User: What surface does this minibinder cover on its target, the 8-oxo-dGTP pyrophosphatase MutT from Rhodothalassium salexigens?

Target: MSPSTASLLHSPGPFTPPLSIKSVLVSAGQVLVLRQPDGRWDLPGGRVEPNETPAAALARECWEETGLLVTAGPELILWPRVKPDGSRRQILTVIGQPRRPFALADLVLSDEHRDAHLLAPAAALTLDLRPDYARAIAAVMRRLVAADGSAAAQ

Starting binder: MTIVNTHPDEDNPDNWVKATITAISDTTLEIVLDGRYDDDPIETEVFTLDPLTGKMTYRKVDQ

Computed backbone of the complex, before any changes:
């Protein structure tokens, strides 16, 4: 069996190790990034609750954090974490699919983040991001190249 | 002009992603991504970007 891109999105928890889901959201070719109060850069999303699917968690977290209505799209990367105390976590990063086009002015940020930015993917890669988020952004860049080449192939 | 940015995993410093962004001409940025995940190097990926048009290309680099 090949489980690599099998849909985790609709399997209810609990997950072992505990799972967080994060999304790369794109508006006009730019990636939405959020800044935590301590200055670290983040993607919209959060922890999957018990008896919640990752898809439901992403929709809930994106609404809470940004006021955007977002569904989970293709999975990009699943990244394990082993924290200093030995406990384990995992992060699933997906393409986020906003229900409508959005701009920064449409966001209503929660207290969890101090500000938000839309950045070209190459500019986002200059930020202090987790490696899994940087890899997810690169995967989005590959998809953008492929989509442009597909349009040109006619 | 070259920007190098490494994205380390603070929980596991053997895992990292590095982005190297070089202005190779007035109309072209080169973006090289490499890294390490678990015990395996991540395949090196190269994008070019025209910053005026936003047009990109992509290729993998075999080692």
């Amino acid at each position: 069996m090949s489980p690599s891109t099998a849909s985790l999105l609709h399997s209810p928890g609990p997950f072992t190790p505990p799972l967080s889901i994060k999304s790369v959201l794109v508006s006009a070719g730019q990636v939405l990034v959020l800044r935590q109060p301590d200055g670290r850069w983040d993607l919209p999303g959060g922890r999957v609750e018990p008896n919640e699917t990752p898809a439901a968690a992403l929709a809930r977290e994106c609404w809470e954090e940004t006021g955007l209505l977002v569904t989970a799209g293709p999975e990009l990367i699943l990244w394990p974490r082993v924290k200093p105390d030995g406990s384990r976590r995992q992060i699933l990063t997906v393409i986020g699919q906003p229900r409508r086009p959005f701009a920064l002015a449409d966001l209503v940020l929660s207290d969890e983040h101090r500000d938000a930015h839309l950045l070209a993917p190459a500019a986002a890669l200059t930020l202090d991001l987790r490696p899994d988020y940087a890899r997810a952004i690169a995967a989005v860049m590959r998809r953008l190249v492929a989509a442009d080449g597909s349009a040109a192939a006619q | 002009m070259t920007i190098v940015n490494t994205h380390p995993d603070e929980d596991n410093p053997d895992n990292w992603v590095k982005a190297t962004i070089t202005a190779i001409s007035d109309t072209t940025l080169e973006i090289v991504l490499d890294g390490r995940y678990d015990d395996d190097p991540i395949e090196t990926e190269v994008f070019t970007l025209d910053p005026l048009t936003g047009k990109m290309t992509y290729r993998k680099v075999d080692q």

Model: The binder's strands lie across a mostly helical target surface, where nonpolar A122, L125, A138, M141 and V145 sit beside R135 and R142. The binder also reaches the target strand from W79 to K83. All structures here, and all judgments of whether binding rises, falls or holds, are computed rather than measured.

User: How does the binder mutation I21L change affinity for the target?

Model: It probably leaves it about unchanged. On strand 2, isoleucine grazes target A122 and T126, while leucine rests against A122. Either similarly sized hydrocarbon seems acceptable. The starting binder remains the working design, which only an improved mutant replaces.

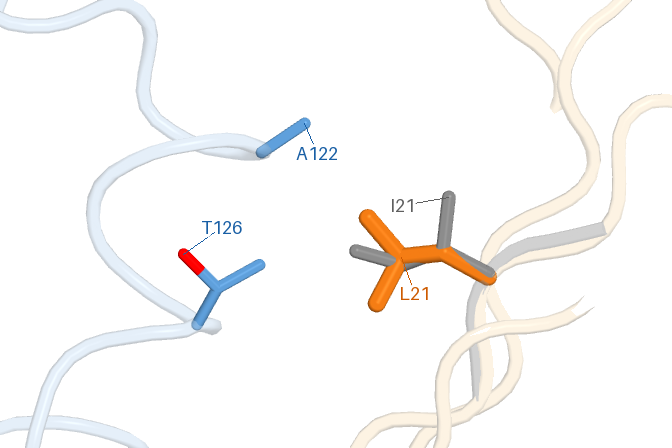
I21L beside target A122 and T126, with the old side chain gray, the new one orange and target residues blue. Each close-up shows one of several predicted models, with close polar atoms joined by dashes; some don't hold up in repeat predictions, and the text doesn't count them.

User: Is I31V expected to enhance or reduce affinity?

Model: It is expected to reduce it. I31, on strand 3, sits against target A122, whereas valine only brushes A122 and L125. Binder M56 also loses target M141. The shorter side chain probably leaves this space underfilled.

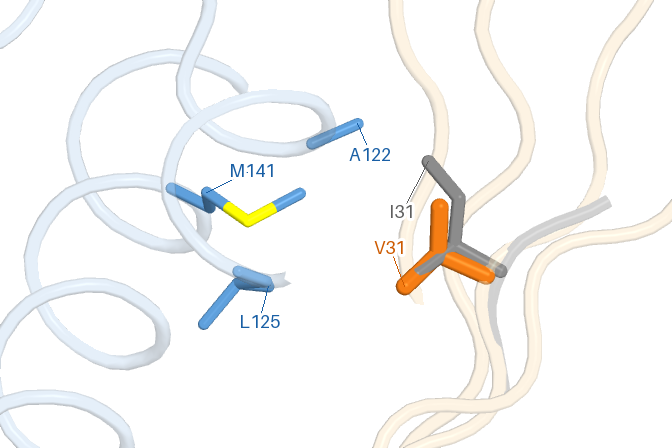
I31V with target A122, L125 and M141.

User: Does Y58L loosen the binder's hold?

Model: Yes, the predicted hold is reduced. The strand 5 tyrosine spans target R142 and V145, but leucine reaches only R142. Although binder I31 gains target M141, that apparently cannot replace the ring's broad coverage.

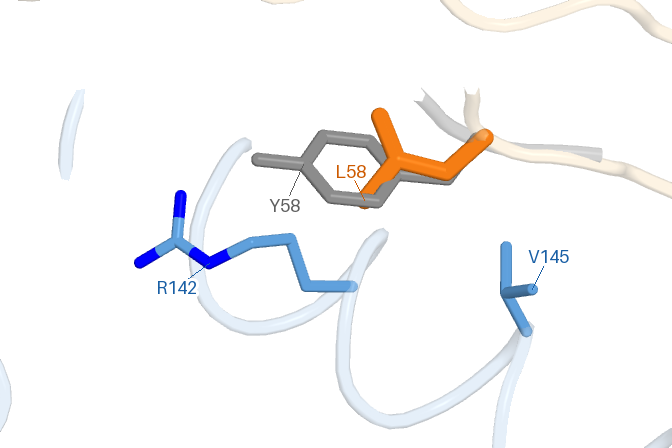
Y58L with target R142 and V145.

User: What does D11H do to affinity?

Model: It probably lowers it. This loop aspartate forms a salt bridge with target R81 and touches K83. Histidine trades both for contact with V82, while binder Y37 and I42 lose target P80 and R135, respectively. Any of these losses could contribute.

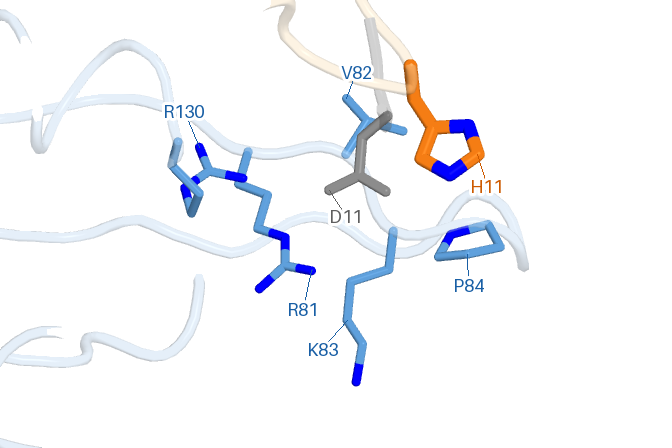
D11H with target R81, V82, K83, P84 and R130.

User: Should M56S enhance affinity or reduce it?

Model: It is expected to reduce it greatly. M56, on strand 5, nestles against target M141, L144 and V145. Serine is probably too short and polar for that greasy patch, though the mutant cannot be placed reliably, so its contacts are unknown.

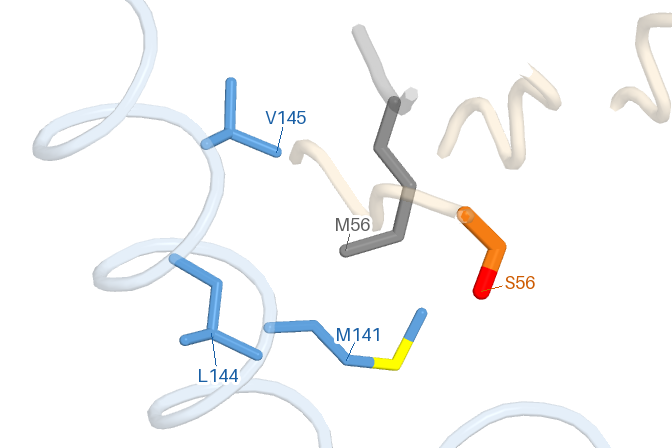
M56S laid onto the working design's pose, with target M141, L144 and V145.

User: Does F47Y weaken the hold on the target?

Model: Yes, the predicted hold is far weaker. F47, on strand 4, lies against target M141, R142 and V145. No dependable arrangement emerges for the mutant. Tyrosine adds only a hydroxyl, which may lack room or a hydrogen-bond partner here.

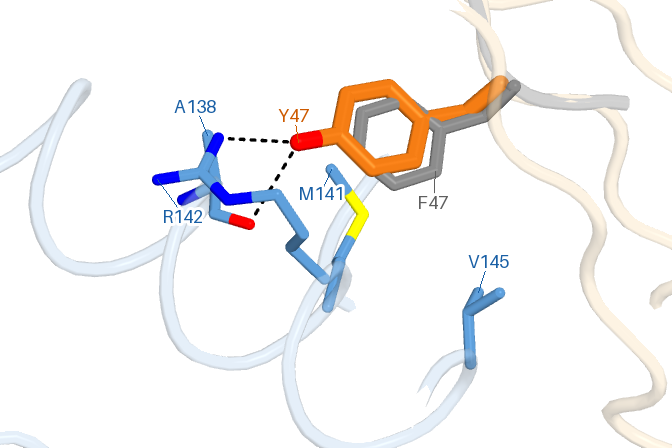
F47Y with target A138, M141, R142 and V145.

User: How does I42A change affinity?

Model: It probably lowers it. The loop isoleucine leans on target R135, and alanine makes no lasting contact. Arginine has a hydrocarbon stem beneath its charged tip, which a larger nonpolar side chain can plausibly cover.

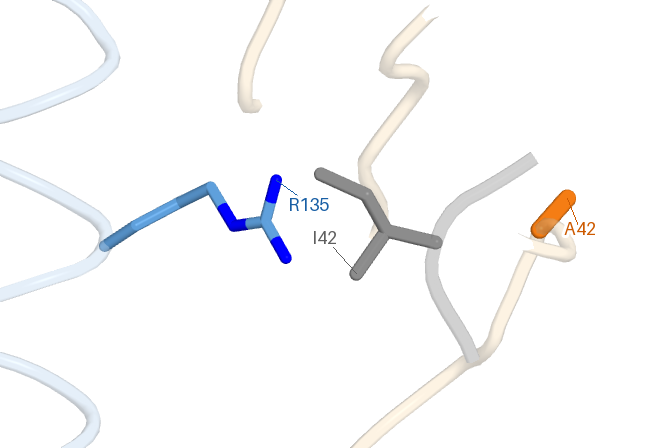
I42A with target R135.

User: Is N5L expected to be affinity-enhancing or affinity-reducing?

Model: It is expected to be reducing. N5, on strand 1, hydrogen-bonds to the backbone of target L125, T126 and L127. Leucine still touches T126, but its side chain cannot make those bonds, which likely explains the decline. Binder H7 also loses its packing against target L129.

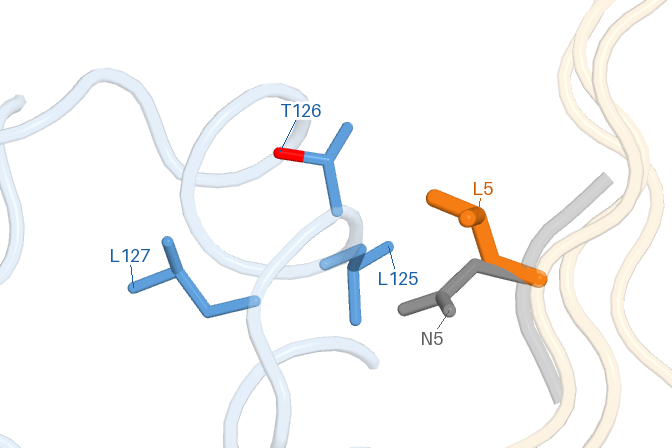
N5L with target L125, T126 and L127.

User: Does P8K reduce how well the binder holds on?

Model: No, the predicted hold becomes firmer, and P8K enters the working design. The strand 1 proline skims target P131, and lysine only skims L129, R130 and P131. Nearby, binder D11 gains contact with target P84, and binder N12 hydrogen-bonds to target V82's backbone. The benefit may be indirect, with proline's removal letting the adjoining loop settle differently.

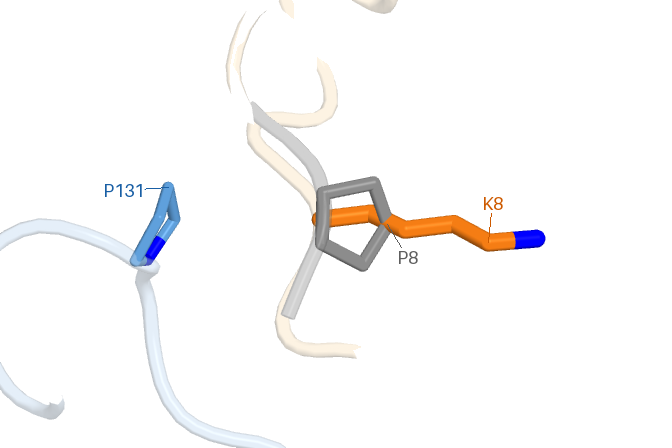
P8K with target P131.

User: How does E45W affect affinity?

Model: It probably lowers it sharply. E45, on strand 4, lies along target R142 and forms a salt bridge with it. Tryptophan removes the charge and adds bulk. Either could be responsible, since the mutant's placement is too uncertain to interpret.

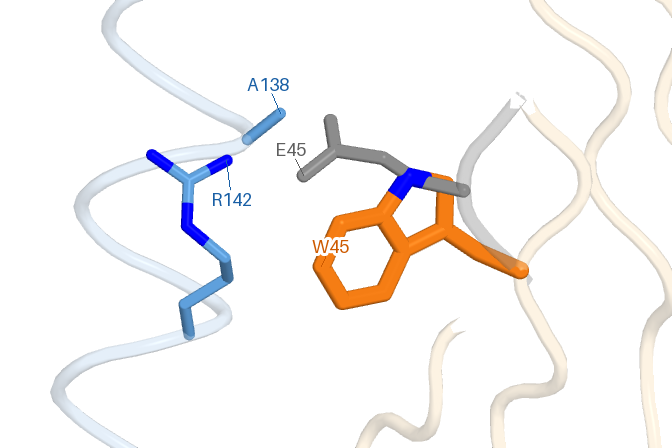
E45W laid onto the working design's pose, with target A138 and R142.

User: Is I31Y likely to enhance or reduce affinity?

Model: A large reduction is expected. Tyrosine still meets target A122, but binder L33 loses target A138, binder M56 loses target M141, and binder N12 loses its backbone bond. The ring may push neighbouring contacts apart. Together with I31V, this suggests a narrow size preference.

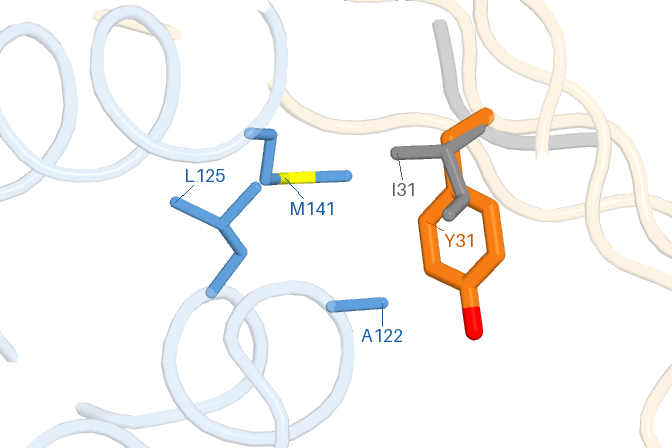
I31Y with target A122, L125 and M141.

User: Does H7F loosen the hold?

Model: No, the predicted hold is essentially unaffected, so H7 stays. Both rings, on strand 1, fit against target L125, L129, P131 and A134. Phenylalanine gives up histidine's hydrogen bonds to the backbone of L125, L127 and L129, and some contacts elsewhere disappear. Burying a more hydrophobic ring may compensate.

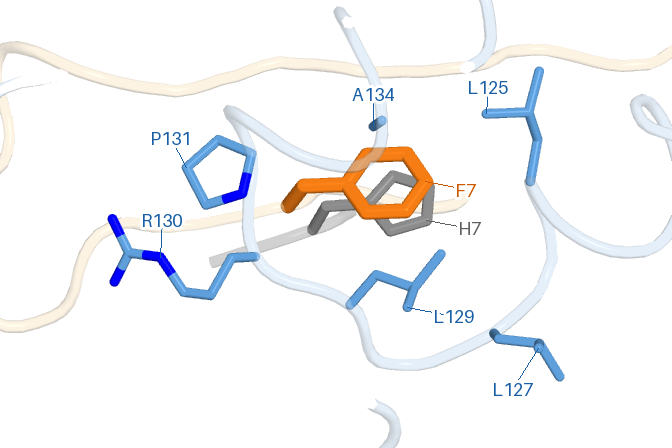
H7F with target L125, L127, L129, R130, P131 and A134.

User: How does D11S change affinity?

Model: It probably leaves it about the same, so D11 stays. Serine exchanges the salt bridge to target R81 and contacts with K83 and P84 for packing and a backbone hydrogen bond at V82. The bridge therefore looks replaceable. Histidine's lack of that hydrogen bond may explain its poorer showing, although that mutant also lacks P8K.

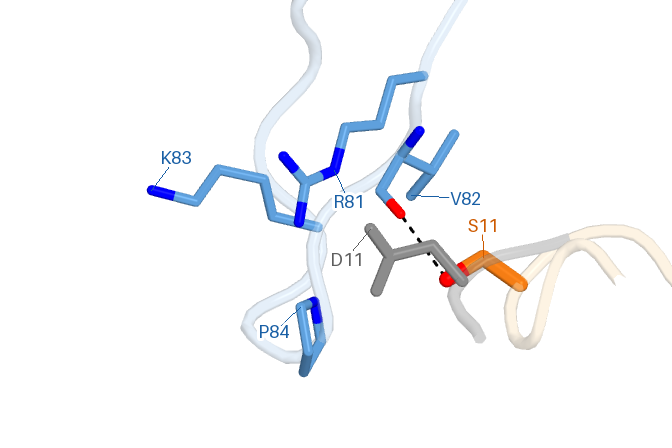
D11S with target R81, V82, K83 and P84.

User: Is P51L expected to enhance or reduce affinity?

Model: It is expected to enhance it, and the working design becomes P8K+P51L. Neither residue at this loop position touches the target consistently, and binder N12 loses its bond to target V82. The contacts do not explain the gain.

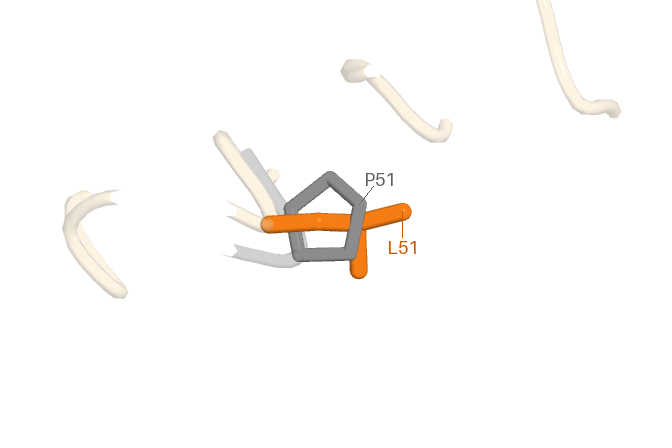
P51L, with no target residue near enough to draw.

User: Does L33F weaken the binder's grip?

Model: Yes, the modelled grip is reduced. L33, on strand 3, contacts target L125 and A138. Phenylalanine keeps both and adds M141, but among other shifts, binder V17 loses target A134. The extra bulk may disturb the surrounding fit.

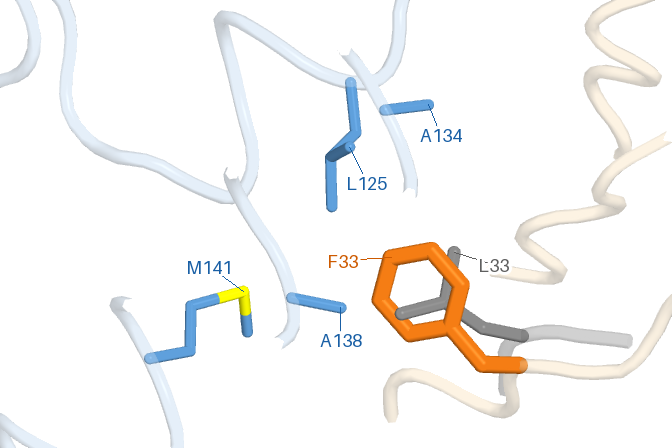
L33F with target L125, A134, A138 and M141.

User: What does Y37R do to affinity?

Model: It probably changes little, so Y37 stays. The strand 3 tyrosine rests on target W79 and P80. Arginine keeps W79 and hydrogen-bonds to the backbone of target L78, but brings positive charge near target R135. These gains and costs may cancel.

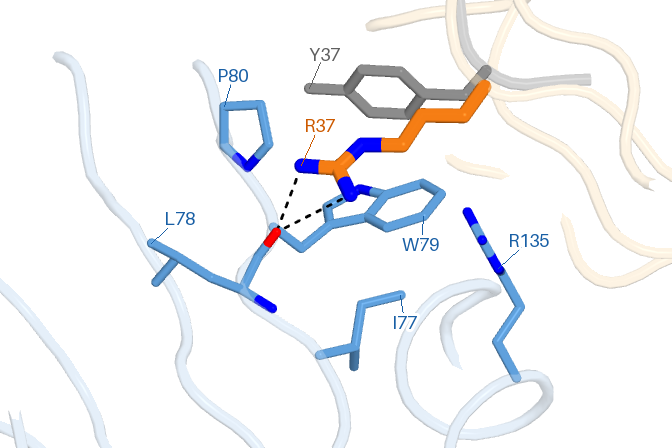
Y37R with target I77, L78, W79, P80 and R135.

User: Should A19W enhance affinity or reduce it?

Model: It is expected to reduce it severely. The strand 2 alanine hardly reaches target L125. Tryptophan presses against L125, A138 and M141, while binder V17 and I31 lose target A134 and A122, respectively. It may act as a wedge between the surfaces.

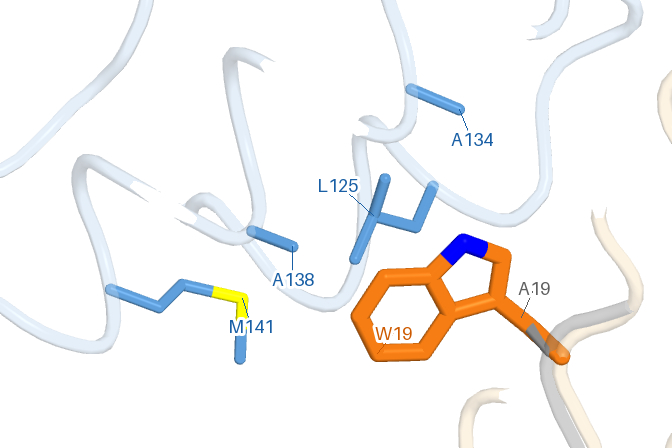
A19W with target L125, A134, A138 and M141.

User: Does G35M reduce the hold on the target?

Model: No, the predicted hold becomes firmer, and G35M joins the working design. Glycine on strand 3 has no stable target contact, whereas methionine lies against target R135, which also gains a salt bridge with binder E43. Engaging that arginine apparently outweighs losses elsewhere, including hydrogen bonds from binder N5 to target T126 and from binder D9 to target W79.

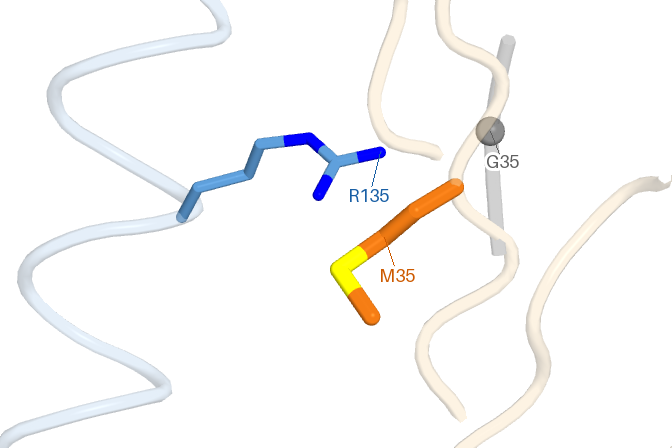
G35M with target R135.

User: Which design comes out best overall?

Model: P8K+P51L+G35M is predicted to bind far better than the starting binder, and its interface is modelled with confidence.

Final binder: MTIVNTHKDEDNPDNWVKATITAISDTTLEIVLDMRYDDDPIETEVFTLDLLTGKMTYRKVDQ

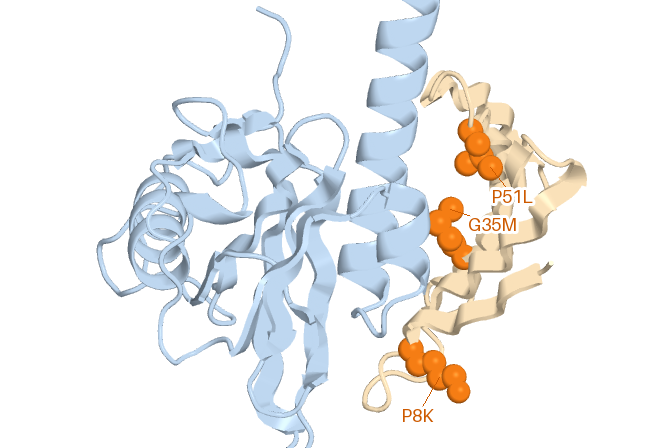
The final complex, with the target pale blue, the binder pale orange and the P8K+P51L+G35M side chains as orange spheres.

User: What does this target want from a binder?

Model: The predictions favor closely fitted nonpolar side chains along its helical face. Binder F47, M56 and Y58 cover the target from M141 to V145, while binder I31 and L33 meet target A122, L125 and A138, with a small alanine at binder position 19.

They also favor giving the target's arginines both packing partners and opposite charges: binder M35, I42 or E43 around target R135, and binder E45 at target R142. The target backbone near L125 suits a hydrogen-bonding residue at binder position 5, beside either histidine or phenylalanine at 7. Binder positions 11, 21 and 37 tolerate serine, leucine and arginine, respectively. Lysine at 8 and leucine at 51 are preferred to proline despite little or no direct contact.

The predictions disfavor shrinking binder positions 31, 42, 56 or 58, putting large rings at 19, 31, 33 or 45, placing histidine at 11, and adding a hydroxyl to F47. Extra contact seems most useful where the neighbouring nonpolar packing stays intact.